# Tuning a nanobody against a Pseudomonas DUF427 protein

A loop tyrosine, its ring approached by both CDR2 and CDR3 of the starting nanobody, is the landmark of this site on the DUF427 domain-containing protein from Pseudomonas sp. Bc-h. All structures and binding effects here are inferred by computation, not observed in experiments.

Target: MKIPGPDHPITISPLKGRVTVQFKGVQVAQSDKALELKEAQYPAVIYVPRSDISIEHYVRTEHRTHCPYKGDASYFSLTADGQSAENAVWTYEEAYPSVKEIEGHVAFYPDKVTLKVH

Starting nanobody: QVQLQESGGGLVQAGGSLRLSCAASGSISSIKGMGWYRQAPGKEREQVAGIISDGSTSYADSVKGRFTISRDNDTVYLQMNSLKPEDTAVYYCAAGRRLRPPTGFTPDYWGQGTQVTVSS

Co-folded model of the target and the binder:
Amino acid sequence: MKIPGPDHPITISPLKGRVTVQFKGVQVAQSDKALELKEAQYPAVIYVPRSDISIEHYVRTEHRTHCPYKGDASYFSLTADGQSAENAVWTYEEAYPSVKEIEGHVAFYPDKVTLKVH
Amino acid sequence: QVQLQESGGGLVQAGGSLRLSCAASGSISSIKGMGWYRQAPGKEREQVAGIISDGSTSYADSVKGRFTISRDNDTVYLQMNSLKPEDTAVYYCAAGRRLRPPTGFTPDYWGQGTQVTVSS
């Protein structure tokens, strides 16, 4: 476990506005309570509360990734209208202390969904 | 320009091991991640393993627990244990200048590939 600092900053802040997420023309999430995570040299990531997703479109997978600053990510595939995107959604079930705020949230790969902020 | 040179491919019996190496040269200071992809005949190229500058690693589910990616300076390695016939493919080294959340990179440069053949 590594701690964020000047060499690897992480900030999490409320995102102003409404977020909608669509997969193949079907809305899979809508939230007024999204978070924006900014990390080092990564593009900013929008995290949406899991309470604000349309759960019927999400299928948990066994895929996992590890970040030394955030912990272990779990994944969902998206499904809609007979189409699917494998492992399109990630979440940190047990985030490391410095990023605990993103627990209970999901994030999306931008090339697999249409995410808009209104 | 970045040049990627793979080595270590070959023929091995099922259950055996191989170690792939990839040396990067050229304008490598901008590289944020390196990794391995593979392509079997008639299949799409798929990511096998990646490692980025902060030490984060990722693996395809089909290789997790059997393959280990590591990095030493400008060389990345793929230790492949408990090989299966399904692992038969051309293995490509890849490198990228852009990070892809949560723990990855976007491939910008490719090696020429090295054949791995696993006999039953």

Numbering runs sequentially along each chain and follows no antibody scheme. The tyrosine is target Y42. Each variant is compared with its parent, the best design so far.

## 1. Position 53

Changing S to R at position 53 in CDR2 leaves predicted binding about the same. Neither residue holds a contact with the target. Binder D54 gains packing on target Y69, while binder P102 loses its backbone hydrogen bond to target Y42. The parent stays.

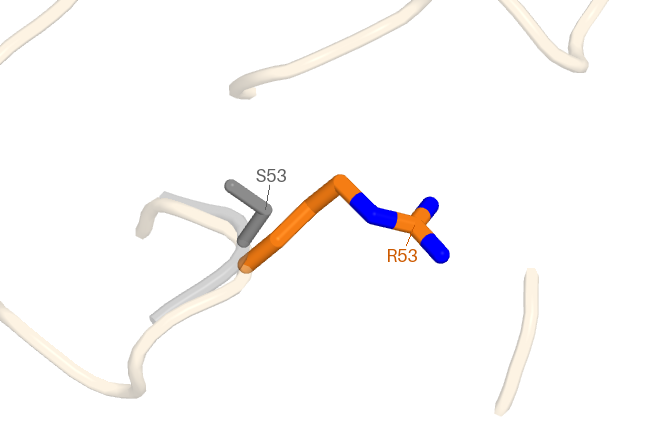
S to R at position 53, with the old side chain gray and the new one orange; target residues are blue in close-ups, but none is near enough here. In every panel, a dashed line is a polar contact in that particular model; some don't hold up in repeat predictions, and the text doesn't count them.

## 2. Positions 99 and 100

With L to Y at position 99 and R to I at position 100, both in CDR3, the variant outperforms its parent in silico and replaces it. Binder Y99 lies against target Y42, giving up leucine's contact with target Q41. Binder I100 still rests on target Y109, but sheds both arginine's salt bridge to target D111 and its like-charge approach to target K112.

CDR2 also engages more: D54 hydrogen-bonds to target Y42, S56 meets target C67, and T57 pairs backbones with target H66. Binder K64 and P101 lose some contacts. This comparison cannot divide the credit between the mutations.

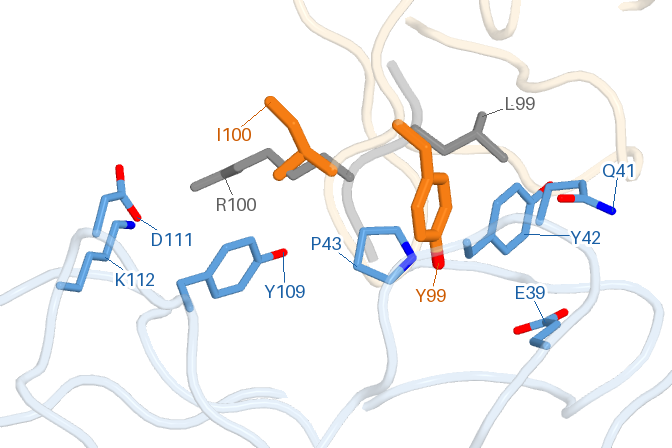
L to Y at position 99 and R to I at position 100, with target residues including Y42, Y109, D111 and K112.

## 3. Position 103

The variant with T to G at position 103 in CDR3 is predicted to bind far worse. Threonine's contact with target T65 disappears, and binder P101 comes away from target V45 and W90. Flexible glycine may let the loop slip.

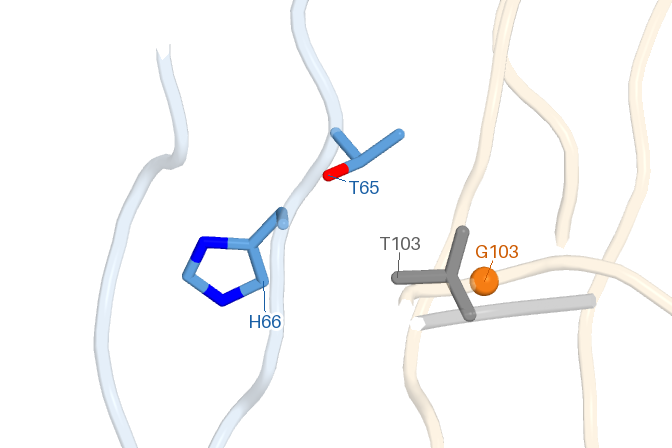
T to G at position 103, beside target T65 and H66.

## 4. Positions 33 and 103

Combining G to A at position 33 in CDR1 with T to G at position 103 underperforms badly in silico. In the parent, G33 has no stable target contact and T103 touches target T65. The variant cannot be placed reliably, so there are no new contacts to interpret.

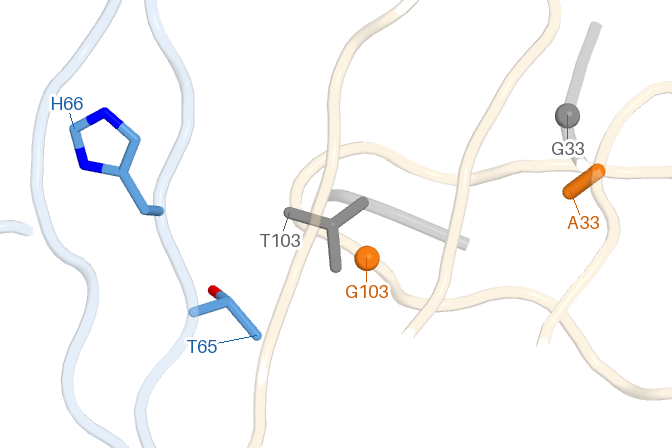
G to A at position 33 and T to G at position 103, with target T65 and H66.

## 5. Position 53

Now made alongside binder Y99 and I100, S to R at position 53 is predicted to bind better and is carried forward. Serine only grazes target Y42 and arginine finds no lasting partner, so contacts do not explain the gain. The earlier neutral result suggests that the effect depends on the surrounding sequence.

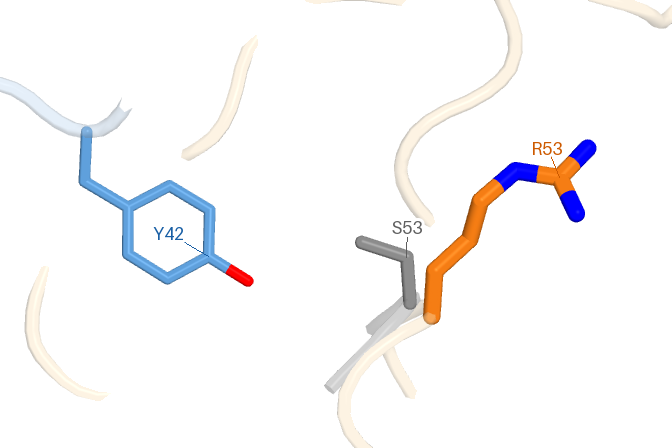
S to R at position 53, with target Y42.

## 6. Position 33

On its own, G to A at position 33 gives far worse predicted binding. No dependable binding mode emerges, although the glycine holds no target contact itself. Perhaps the methyl group crowds neighboring loops, or the backbone needs glycine's freedom.

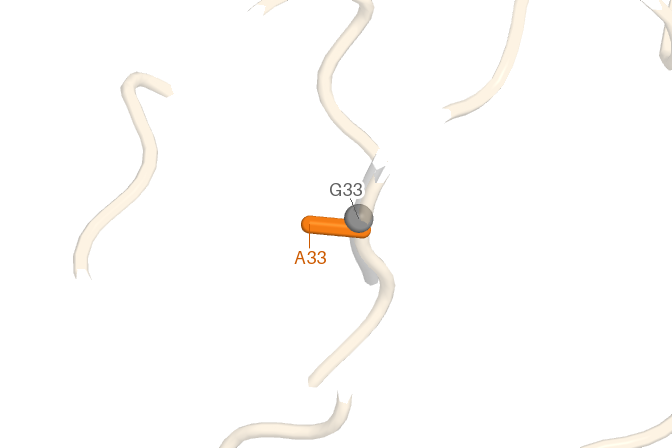
G to A at position 33, with no target residue close enough to draw.

## 7. Positions 99 and 103

Pairing Y to I at position 99 with T to P at position 103 underperforms the parent by a wide margin in silico. The original residues sit against target Y42 and T65, respectively, but the variant's placement is uncertain. Either losing the ring or constraining the backbone with proline could disturb CDR3.

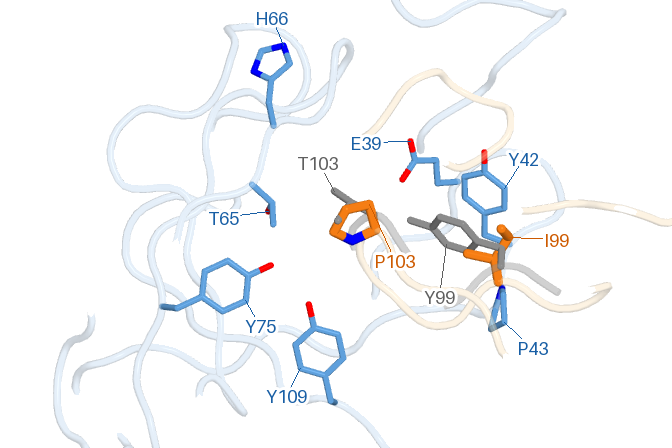
Y to I at position 99 and T to P at position 103, with target residues including Y42, T65 and Y109.

## 8. Positions 54 and 99

A variant carrying D to E at position 54 and Y to L at position 99 is predicted to bind much worse. The longer E54 keeps the backbone hydrogen bond to target K2 and the packing on target H8 and Y69. It escapes the like charge of target E39, but no longer touches or hydrogen-bonds to target Y42.

Binder L99 contacts target Q41 and Y42, and binder I52 and P101 gain packing on Y42. These additions apparently fail to compensate, though either mutation could cause the loss.

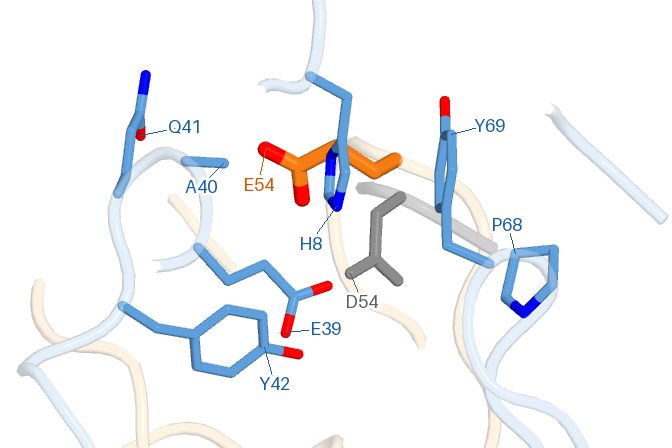
D to E at position 54, with target residues including H8, E39, Y42 and Y69.

## 9. Position 52

Predicted binding is far worse after I to A at position 52 in CDR2. Isoleucine only brushes target Y42, yet trimming it also separates binder D54 from target K2 and binder I100 from target Y109, and breaks the hydrogen bond from framework D61 to target H63. Its bulk probably supports the shape of the binding face.

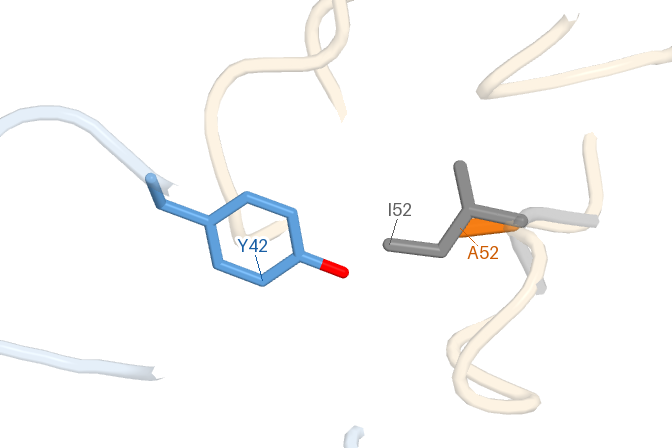
I to A at position 52, near target Y42.

## 10. Positions 59 and 101

Together, Y to Q at position 59 in CDR2 and P to I at position 101 in CDR3 heavily underperform in silico. Position 59 stays in marginal contact with target H63. Binder I101 keeps target V45 but trades W90 for Y42. Proline often nestles well against tryptophan, making that loss a plausible cause, although neither mutation is tested alone.

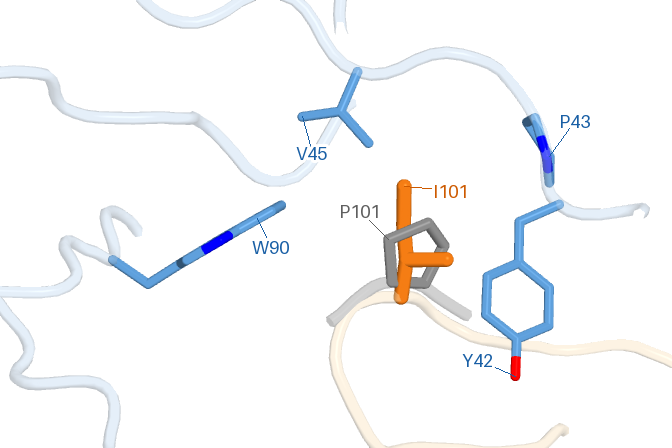
P to I at position 101, among target Y42, P43, V45 and W90.

## 11. Position 103

With T to L at position 103, the nanobody is predicted to bind far worse. Threonine fits against target T65, whereas the leucine variant has no convincing placement. Since glycine also fares poorly, the position may need threonine's compact branched shape or its hydroxyl.

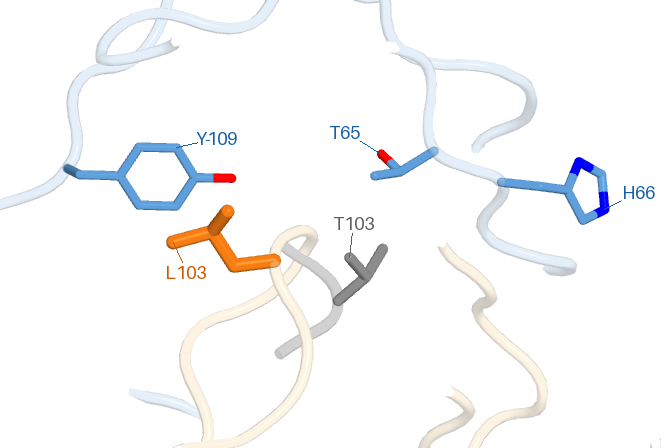
T to L at position 103, with target T65, H66 and Y109.

## 12. Position 99

The lone mutation Y to L at position 99 underperforms sharply in silico. Leucine still reaches target Y42, but binder D54 stops packing on that ring, even as binder I52 and P101 gain contacts. This isolates the value of tyrosine in this parent, perhaps because its aromatic ring helps seat target Y42 against CDR2.

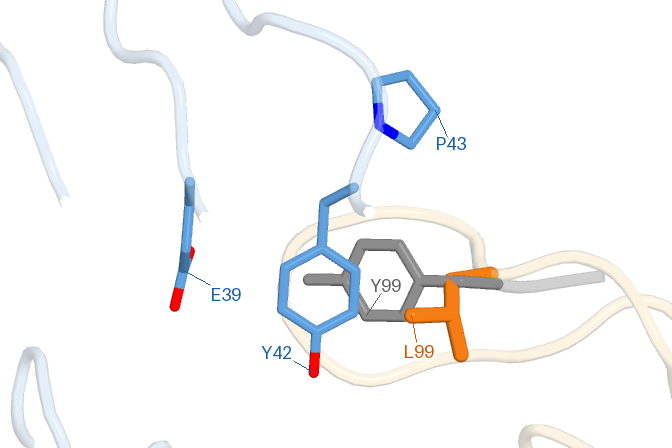
Y to L at position 99, with target E39, Y42 and P43.

## 13. Positions 58 and 103

Introducing S to G at position 58 in CDR2 and T to G at position 103 makes predicted binding much worse. Both original side chains lean on target T65, and without them the complex cannot be modelled with confidence. Glycine at 103 is already costly alone in an earlier parent, so the role of position 58 remains unclear.

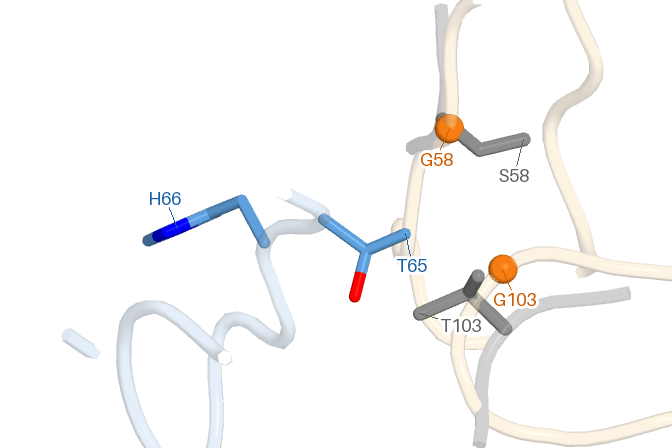
S to G at position 58 and T to G at position 103, with target T65 and H66.

## 14. Position 57

The variant with T to Y at position 57 in CDR2 is predicted to bind better and becomes the parent. It preserves the backbone-to-backbone hydrogen bond with target H66 and adds packing on that histidine. The broad ring likely supplies surface that threonine lacks.

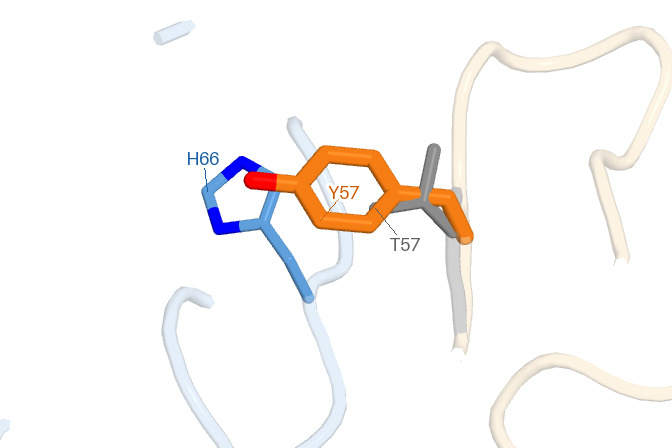
T to Y at position 57, beside target H66.

## 15. Position 56

Mutating S to H at position 56 in CDR2 leaves the design greatly underperforming in silico. Serine tucks against target C67, while the histidine variant yields no trustworthy arrangement. A ring may be too large for this spot beside the paired backbones.

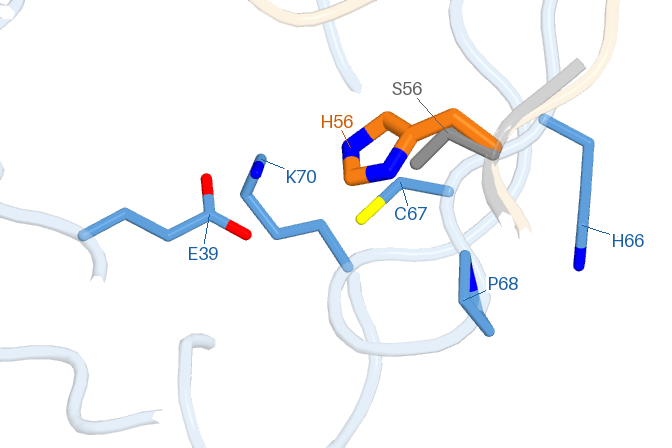
S to H at position 56, with target E39, H66, C67, P68 and K70.

## 16. Positions 57 and 97

Making Y to T at position 57 along with R to L at position 97 in CDR3 gives a variant predicted to bind far worse. The backbone bond to target H66 survives, but the packing there goes, while binder Y99 picks up target P43. Losing the ring probably contributes. Position 97 holds no target contact either way, though an indirect effect is possible.

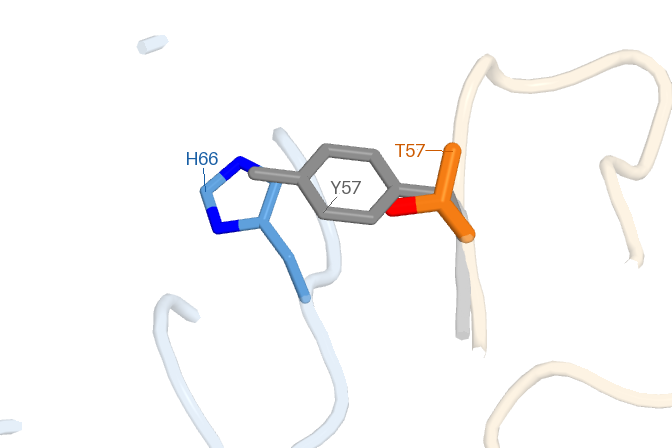
Y to T at position 57, beside target H66.

## What this target wants

The best design is variant 14, which is predicted to bind far better than the starting nanobody and has a confidently modelled interface. It carries S to R at position 53, T to Y at position 57, L to Y at position 99 and R to I at position 100.

Final nanobody: QVQLQESGGGLVQAGGSLRLSCAASGSISSIKGMGWYRQAPGKEREQVAGIIRDGSYSYADSVKGRFTISRDNDTVYLQMNSLKPEDTAVYYCAAGRRYIPPTGFTPDYWGQGTQVTVSS

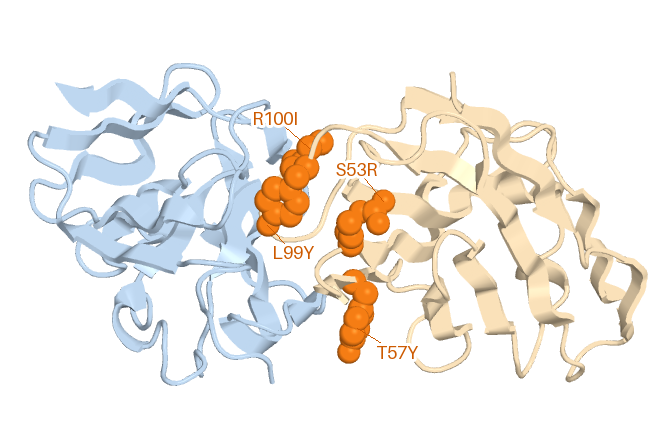
The final complex, with the target pale blue, the binder pale orange and side chains that differ from the start as orange spheres.

The predictions favor aromatic partners for the target's rings: binder Y99 at target Y42 and binder Y57 at target H66. They also favor compact polar residues along the target's T65 to C67 strand, with serine at binder position 56 and threonine at 103.

The preferred interface also has binder D54 hydrogen-bonding to target K2 and Y42, binder S58 on target T65, and binder D61 bonding to target H63. The nonpolar binder stretch of I100, P101 and P102 covers target V45, W90 and Y109. None of these positions is tested alone, so their exact needs are less certain.

Away from the main contacts, the predictions favor keeping binder G33, I52 and R53. They argue against adding bulk at 33 or 56, trimming 52, replacing the ring at 99 with leucine, or putting glycine or leucine at 103.